# Design review of a minibinder against phthalate 4,5-dioxygenase

The target was phthalate 4,5-dioxygenase from Actinomycetes.

Target sequence: MTLTQRIVLEHLDRVAEDVLSLTLRGARGPLARWEPGAHIDLSLPNWLTRQYSLCGDPADREHYRIAVRHERLSRGGSDYIHRYLKAGRELDISLPRNNFPLVPAREYLFLAGGIGITAVVPMLRAAHERGTPARLVYVGRSTATMPFVEQLRSSYGDSVTIVDTEREQRPDLGLLSAGLGPSAVVYCCGPASMIAAAESVFDPGQLHTERFRPARRTFAPNTAFTAVCARSGREVQVPVDESLLDALNHAGLPVPSGCREGVCGSCVLTVLEGEPEHRDEIGADRSQVAACVSRSRSPRLVLDL

Starting binder sequence: VSEERLERLELIIRMIILFFDFTRNFREAMLEPGEDEWDDERTEESREEREREFREDFRERSARIRRKAREYYEDA

The two are predicted to dock like this:
């Protein structure tokens, strides 16, 4: 079971070319506490859910802040936000989930690429407030497309290095690694190629990484199948254009949901017979299916439902 | 037509508009060389992988639009 929070979209502010900062105010009192590295799921009116790192001040119990790049190949989430989402709109968000926590360290190196800066902003703030030495190397195409550059320079001075790849070469991570103390901790958030470069250079015991997109997987085209619900005695048709989760709920067999992107586990059902086609990121085995994203290789999938 | 029903129609129209923009933007992106810059959200995925993902997303989005449109008419 996944709990949600109701928010009012208080402000949308352009913070860089093609980037909006959204200020989310708790509609029913204070928002859940969070720590640097947390993200939320934002439920959009167009029936999509998208994950965004919290990039505001964790001490602010009344607001969350996220930043949304208008992706060139948007699957409808960032497009909707940039075109249609307006201040005053009420939306549901998840509770914060933190898969990228800031661990204690004697010194930090933060590497941010593009919108990956959103995960790093609260980390750098926390390091600064604790008096922990920290550096940020923030790489982007140009300063026009890089949110928060002036804020970061103003707040942290020489601790922040801005790399504008239109004008400069990418930073030499080998040189950064060579200058790093053995007790330092490195955080890298950005595109897959930047993460791969960091992994080739830094010691795995020092390096923490997160993509601002999940890893892509190739799936077979959807096929229709029958969900056989053994306990209820129901058979539910799951067409190619509908998830197992939605088909079951529409048939009056309620299944809990959360992220609907195969990461939270709220929609996991027990499989008694058949061959599930796993599309989740949870690690579901043959006896499980994540109803929100996974389907069936067999024409029939027998569920303990 | 109720305000709730009008809002639903408006959302469907917005989905269609975004769907057409997605297909146009994909075509334009495939005409330009891929960029493997750290500041770019695109990955080092092959052109073939990107085309496969596009076809899957196209199928899913078009199916969703048709379903929501059907539900809209059936609620009338």
């Amino acid at each position: 079971m996944t709990l949600t929070q109701r928010i009012v979209l208080e402000h949308l502010d352009r913070v860089a070319e093609d980037v909006l900062s959204l200020t989310l105010r708790g509609a029913r009192g204070p928002l859940a506490r969070w720590e640097p590295g947390a993200h939320i799921d934002l439920s959009l009116p167009n029936w999509l859910t998208r994950q965004y790192s919290l990039c505001g001040d964790p001490a602010d119990r009344e607001h969350y802040r996220i930043a949304v790049r208008h992706e060139r190949l948007s699957r409808g989430g960032s497009d909707y936000i940039h075109r249609y989402l307006k201040a005053g709109r009420e939306l549901d968000i998840s509770l914060p989930r933190n898969n990228f926590p800031l661990v204690p360290a004697r010194e930090y190196l933060f590497l941010a690429g593009g919108i990956g800066i959103t995960a790093v902003v609260p980390m750098l703030r926390a390091a600064h407030e604790r008096g922990t030495p920290a550096r940020l190397v923030y790489v982007g195409r140009s300063t026009a497309t890089m949110p928060f550059v002036e804020q970061l320079r103003s707040s942290y001075g020489d601790s922040v290095t801005i790399v504008d790849t239109e004008r400069e070469q990418r930073p030499d991570l080998g040189l950064l690694s060579a200058g790093l103390g053995p007790s330092a901790v490195v955080y890298c958030c950005g595109p897959a190629s930047m993460i791969a470069a960091a992994e080739s250079v830094f010691d795995p015991g020092q390096l923490h990484t997160e993509r601002f997109r999940p890893a892509r997987r190739t799936f077979a085209p959807n096929t229709a199948f029958t969900a056989v619900c053994a306990r209820s005695g129901r058979e539910v048709q799951v067409p190619v254009d509908e998830s197992l989760l939605d088909a079951l709920n529409h048939a009056g067999l309620p299944v809990p949901s959360g992220c609907r992107e195969g990461v939270c586990g709220s929609c996991v059902l027990t499989v008694l017979e058949g061959e599930p086609e796993h599309r989740d990121e949870i690690g579901a085995d043959r006896s499980q299916v994540a109803a929100c994203v996974s389907r069936s290789r067999s024409p029939r999938l027998v569920l303990d439902l | 037509v109720s305000e709730e029903r009008l809002e639903r129609l408006e959302l469907i129209i917005r989905m269609i508009i975004l769907f057409f923009d997605f297909t146009r933007n994909f075509r334009e992106a495939m005409l330009e060389p891929g960029e493997d810059e750290w500041d770019d959200e695109r990955t080092e995925e092959s052109r073939e992988e990107r085309e496969r993902e596009f076809r899957e997303d196209f199928r899913e989005r078009s199916a969703r639009i048709r379903r929501k449109a059907r539900e809209y008419y059936e609620d009338a």

All structures and effects on binding were computational predictions, not measurements.

## Design 1: R to K at position 52, E to K at position 60

Placing K at both sites in the binder's second helix left predicted affinity about the same. Neither this design nor the start could be placed reliably on the target, so no contacts could be compared. The starting sequence remained the working design.

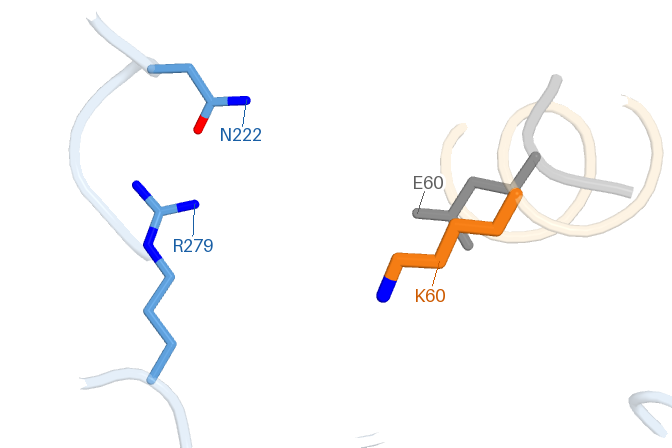
E to K at position 60 with target N222 and R279, showing the old side chain in gray, the new one in orange and target residues in blue. Throughout, dashed lines are the polar contacts of just the one model drawn; the text follows the consensus of the predictions, so the two can differ.

## Design 2: E to D at position 56, K to M at position 68

A shorter acid and an uncharged M, both in the second helix, made no appreciable difference to the prediction. The binding position stayed uncertain, and neither edit was kept.

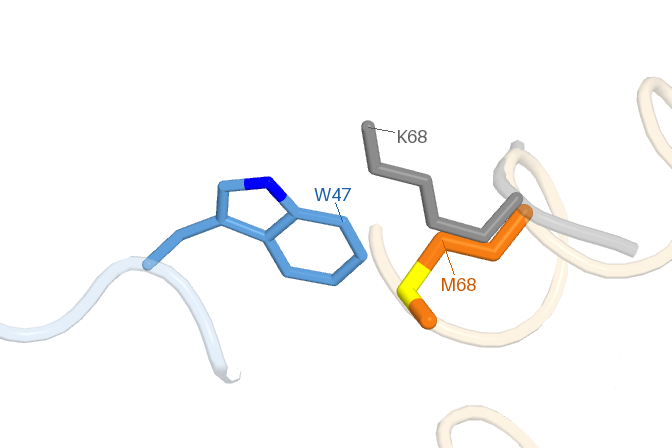
K to M at position 68 with target W47, the old binder overlaid on the new pose.

## Design 3: E to D at position 41, E to P at position 44

With D41 and P44 in the loop between its helices, the binder came out behind in the prediction. Proline restricts the backbone and D has less reach than E, but without a trustworthy pose the cause was unclear. Both edits were dropped.

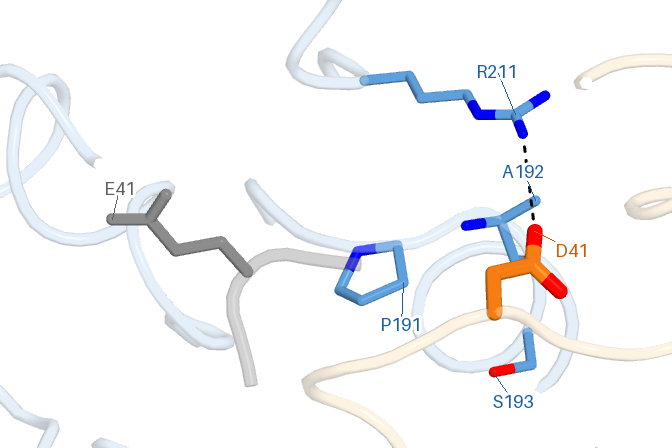
E to D at position 41 with target P191, A192, S193 and R211, the old binder overlaid on the new pose.

## Design 4: D to R at position 21, E to A at position 41

Reversing a charge in the first helix and removing one from the loop gave a predicted loss. Both edits made the binder less acidic, though its placement was too uncertain to tie this to any contact. The working design was unchanged.

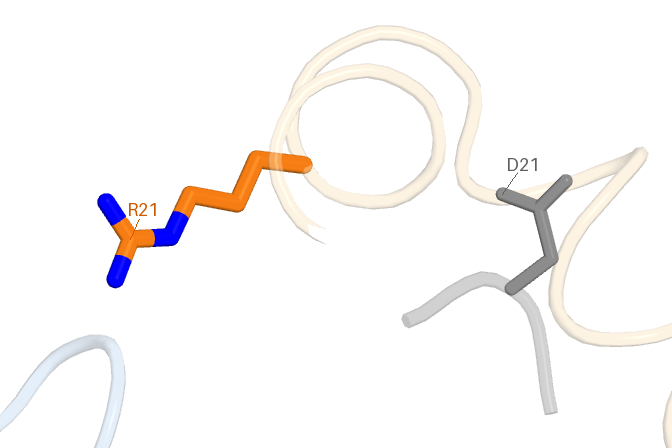
D to R at position 21, the old binder overlaid on the new pose, with no target residue near enough to draw.

## Design 5: L to V at position 18, E to D at position 60

Predicted affinity was lower with these shorter side chains, one in each helix. V suits a helix less well than L and offers less packing surface, but no dependable pose was available to support that explanation. The pair was discarded.

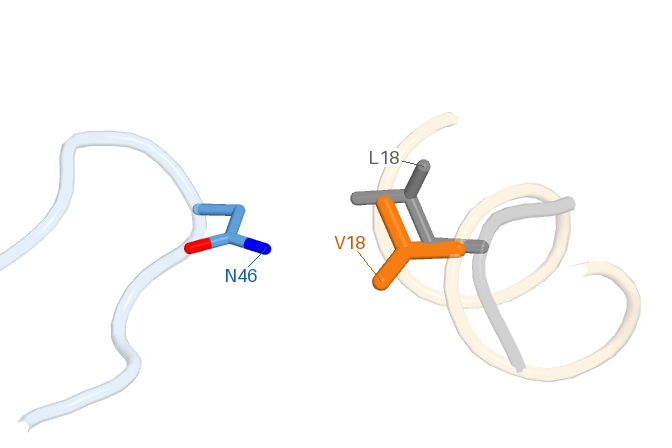
L to V at position 18 with target N46, the old binder overlaid on the new pose.

## Design 6: E to D at position 32, W to N at position 38

The binder with D32 and N38 in its loop finished level with the working design in the prediction. Exchanging a large aromatic ring for a small amide, alongside a shorter acid, left the pose unresolved. Neither edit went forward.

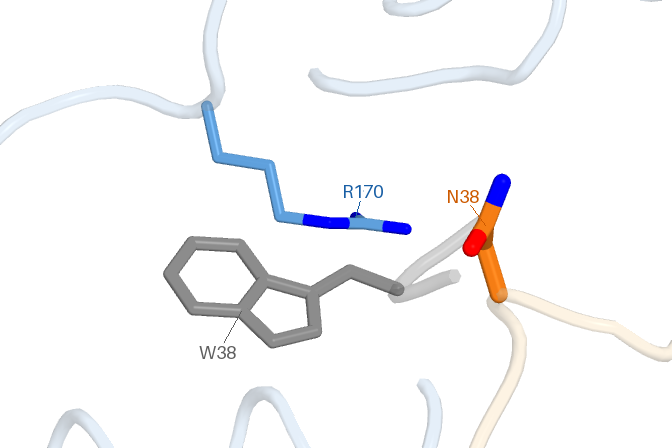
W to N at position 38 with target R170, the old binder overlaid on the new pose.

## Design 7: L to N at position 11, W to R at position 38

Introducing N11 and R38 into the binder brought a large predicted gain, and this became the working design. For the first time, the binder had a well-defined pose. Its N11, in the first helix, rested against target P45, W47 and Y80 and hydrogen-bonded to that tyrosine, which a leucine side chain could not do.

Binder R38 found no consistent partner. The contacts therefore suggested that N11 helped locate the helix by adding a directional bond among aromatic residues, although this design did not separate the edits.

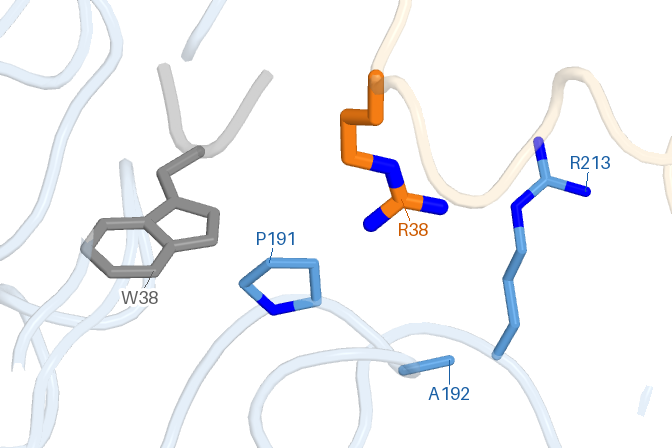
W to R at position 38 with target P191, A192 and R213, the old binder overlaid on the new pose.

## Design 8: E to I at position 35, R to Q at position 61

With I35 and Q61, the binder came out ahead in the prediction, and both edits were carried forward. In the loop, E35 had only grazed target R141, whereas I35 lay against target R72, whose long side chain offers some nonpolar surface. In the second helix, Q61 kept the packing against target R75 but gave up the hydrogen bond from R61 to the backbone of target S74.

Removing a positive charge beside an arginine may have outweighed that lost bond. Elsewhere, binder L18 met target G76, binder R64 hydrogen-bonded to the backbone of target N46, and binder D21 came near the similarly charged target D79. Neither edit could be credited alone.

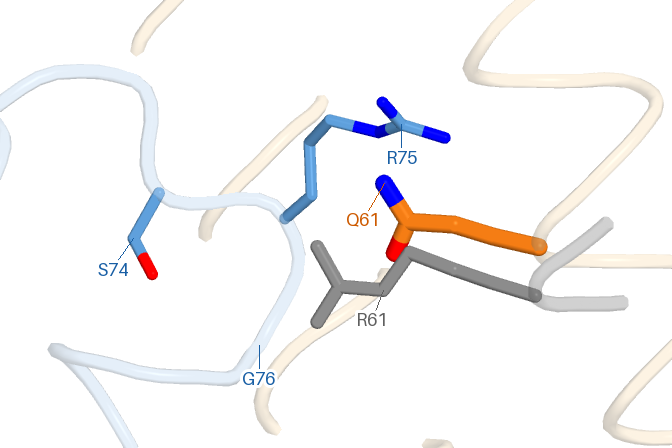
R to Q at position 61 with target S74, R75 and G76.

## Design 9: E to D at position 7, E to D at position 37

Shortening both acids produced no clear predicted change, and the working design stood. In the first helix, D7 preserved the salt bridge that E7 had made with target R89, suggesting that either length could serve. Binder D37 lost the faint contact of E37 with target R141. Binder F26 and Q61 also came away from target L73 and R75, respectively, without an evident net cost.

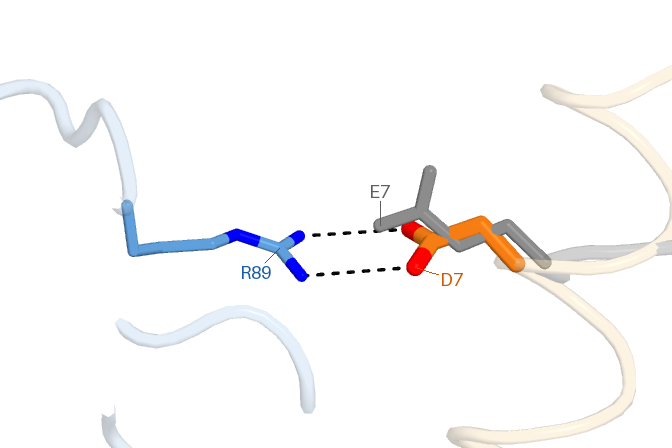
E to D at position 7 with target R89.

## Design 10: R to H at position 14, E to V at position 32

A large predicted loss followed from putting H14 and V32 in the binder, and both were rejected. In the first helix, H14 still sat against target Y80 and Y84 but lacked the hydrogen bond to Y80 that the longer arginine had supplied. In the loop, V32 forfeited the salt bridge from E32 to target R72 and found no replacement.

Binder N11 also lost its bond to target Y80, bonding instead to the backbone of target P45, and binder R64 lost its bond to target N46. A new salt bridge from binder E28 to target R72 apparently did not compensate. The lost tyrosine bonds and the missing acid were both plausible causes.

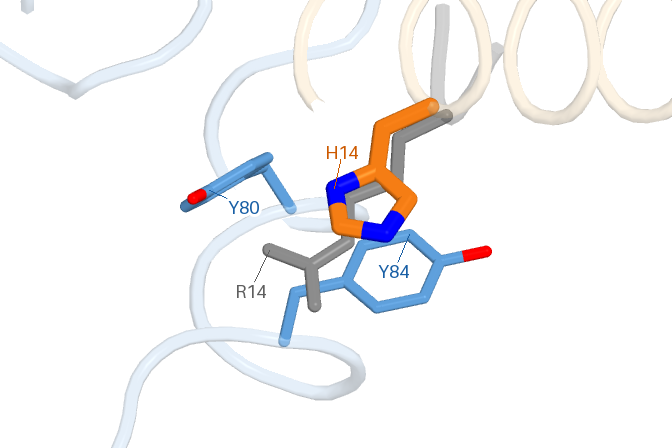
R to H at position 14 with target Y80 and Y84.

## Design 11: R to W at position 38, E to Q at position 56

Restoring binder W38 alongside Q56 left predicted affinity essentially unchanged, so the working design stayed. Binder R38 had only brushed target R170. The tryptophan settled among target V139, R170, P171, P191, S193, M194 and A197, and its backbone hydrogen-bonded to R170. Binder Q56 reached target F219, whereas E56 had lacked a stable partner.

The pose shifted and binder I35 left target R72, which may have offset the new packing. The result also suggested that the gain in design 7 owed more to binder N11, since R38 proved replaceable here.

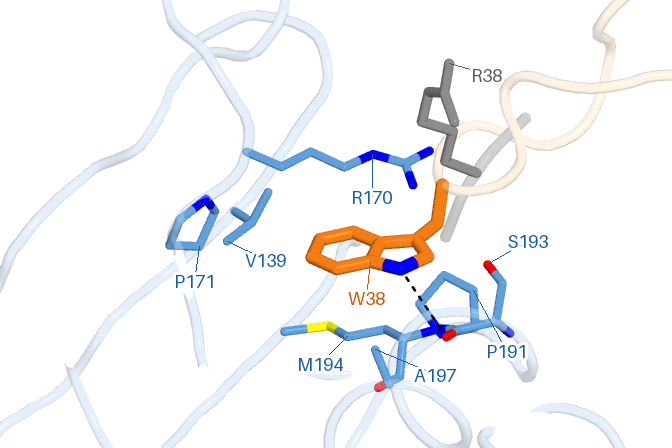
R to W at position 38 with target V139, R170, P171, P191, S193, M194 and A197, the old binder overlaid on the new pose.

## Design 12: N to F at position 25, E to R at position 53

Predicted affinity was far lower with binder F25 and R53, and the pose was no longer reliable. In the working design, N25 in the first helix had hydrogen-bonded to the backbone of target R72, and E53 in the second had formed a salt bridge with target R216. A phenyl ring could not supply that bond, and R would have faced a like charge. Either might have unsettled the interface, and neither was kept.

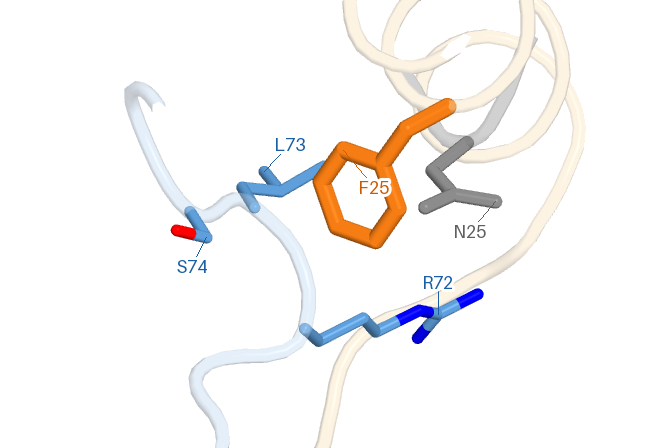
N to F at position 25 with target R72, L73 and S74, the variant overlaid on the earlier design's pose.

## Design 13: D to W at position 36, R to Q at position 38

The binder carrying W36 and Q38 roughly tied with the working design in the prediction and was set aside. Its D36 had scarcely reached target R141, while W36 nestled against target V139, R170, P171, L173, S193, M194 and A197, with a backbone hydrogen bond to R170. Binder Q38 leaned on that same arginine.

The pose moved, bringing binder F22 onto target L73 and binder E28 and A29 to target R72, which binder I35 left. This largely nonpolar patch thus accepted tryptophan from either loop position, but filling it had not ensured a predicted gain.

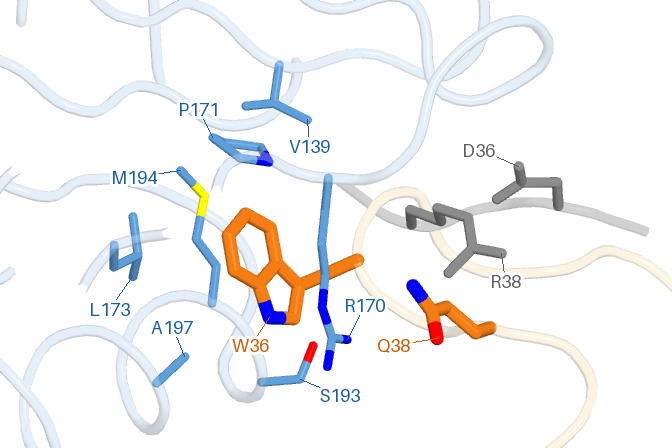
D to W at position 36 and R to Q at position 38 with target V139, R170, P171, L173, S193, M194 and A197, the old binder overlaid on the new pose.

## Design 14: E to D at position 37, R to W at position 38

Pairing binder D37 with W38 gave a predicted gain and a new working design. Both positions had previously made only marginal contact. Now D37 formed a salt bridge with target R141 and touched target T165, while W38 filled the patch of target V139, R170, P171, L173, S193, M194 and A197.

As the pose shifted, binder D36 gained a salt bridge with target R170 and a hydrogen bond to target S193, and the backbone of binder D39 bonded to target R69. Binder I35 again left target R72. Each edit had appeared with another partner without a gain, in designs 9 and 11. Together, the ring may have anchored the loop where the shorter acid and its neighbors could pair with target arginines.

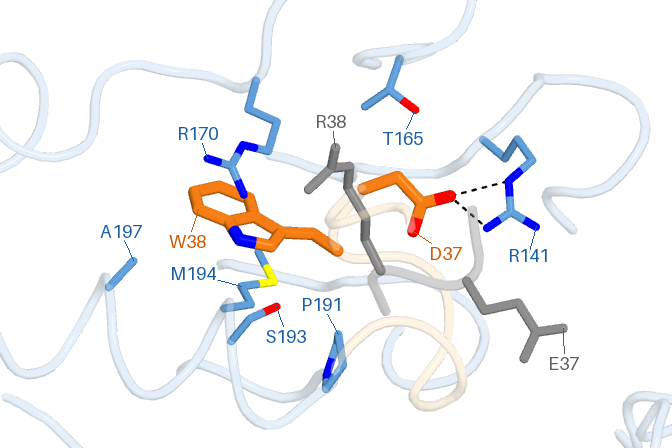
R to W at position 38 and E to D at position 37 with target R141, T165, R170, P191, S193, M194 and A197, the old binder overlaid on the new pose.

## Design 15: F to M at position 22, E to A at position 53

With M22 and A53, the binder fell behind in the prediction, and the edits were dropped. In the first helix, F22 had lightly touched target L73 and S74, while M22 skimmed only S74. Binder A53 kept little of the packing between E53 and target R216. Losing an acid beside that arginine was a plausible cost, though M22 may have contributed. A new backbone hydrogen bond between binder W38 and target G114 did not make up the difference.

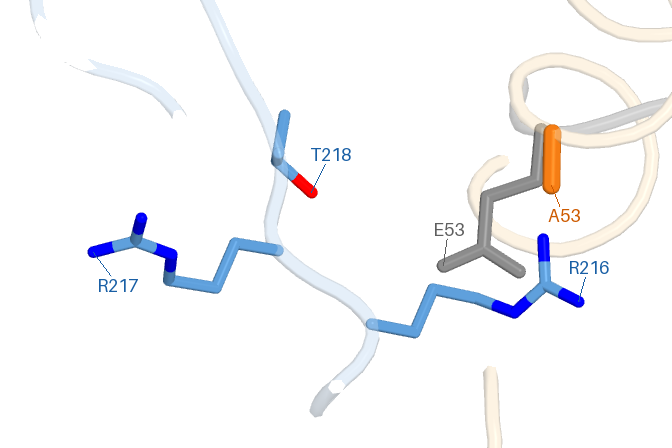
E to A at position 53 with target R216, R217 and T218.

## Design 16: F to M at position 22, D to G at position 39

Combining binder M22 with G39 lowered predicted affinity, so the working design was retained. M22 stayed peripheral, glancing off target S74 and R75. Binder D39 had formed salt bridges with target R69 and R141, bonded to R69 through its backbone, and lain against target G140 and R141. Glycine merely grazed target T165 and R170.

The pose shifted as well. Binder D37 picked up target R69, and the backbones of binder E32 and P33 bonded to target R72. However, binder E32 and D36 lost their salt bridges, and binder E41 left target P191. Disruption of this acidic loop was the likely explanation, although M22 appeared in both this loss and the previous one.

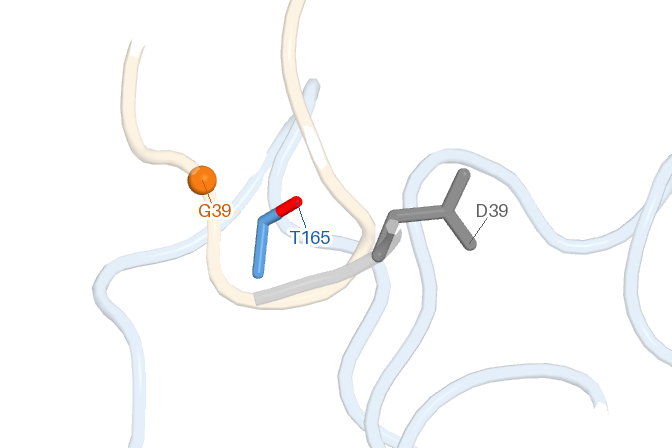
D to G at position 39 with target T165, the old binder overlaid on the new pose.

## The final design

Design 14 was the best overall, far ahead of the start in the prediction and with a confidently modelled interface. It carried L to N at position 11, E to I at position 35, E to D at position 37 and R to Q at position 61. Position 38 had returned to its original W.

Final binder sequence: VSEERLERLENIIRMIILFFDFTRNFREAMLEPGIDDWDDERTEESREEREREFREDFREQSARIRRKAREYYEDA

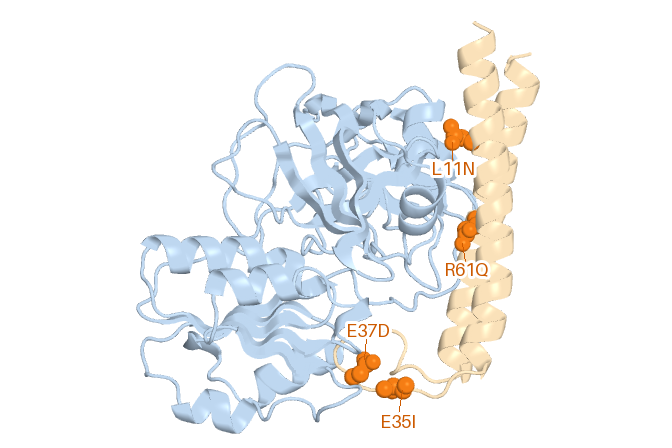
The whole final complex, with the target in pale blue, the binder in pale orange and side chains that differ from the start as orange spheres.

## What this target wanted from a binder

Along the first helix, the predictions favored hydrogen bonding surrounded by nonpolar packing. Binder N11 and R14 bonded to target Y80, binder L18 lay against target Y80 and Y84, and binder I12 and M15 covered target W47. A small amide at binder position 25 reached the backbone of target R72, and either acid at position 7 paired with target R89.

In the loop, they favored a large aromatic residue flanked by acids. Binder W38 occupied the patch around target P171 and M194, while binder D36, D37 and D39 engaged target R170, R141 and R69. Binder E32, D40 and E41 extended this pairing to target R72, R213 and R211. On the second helix, the preferred design placed E53 beside target R216, with acidic D57 and neutral Q61 at target R75.

The predictions disfavored designs that removed hydrogen-bonding reach at binder positions 14 or 25, removed or reversed the acids at 32, 39 or 53, or put M at 22. These edits all came in pairs, so their individual costs remained inferences. Added tryptophan packing brought a predicted gain only in the design where the neighboring acids also found new partners.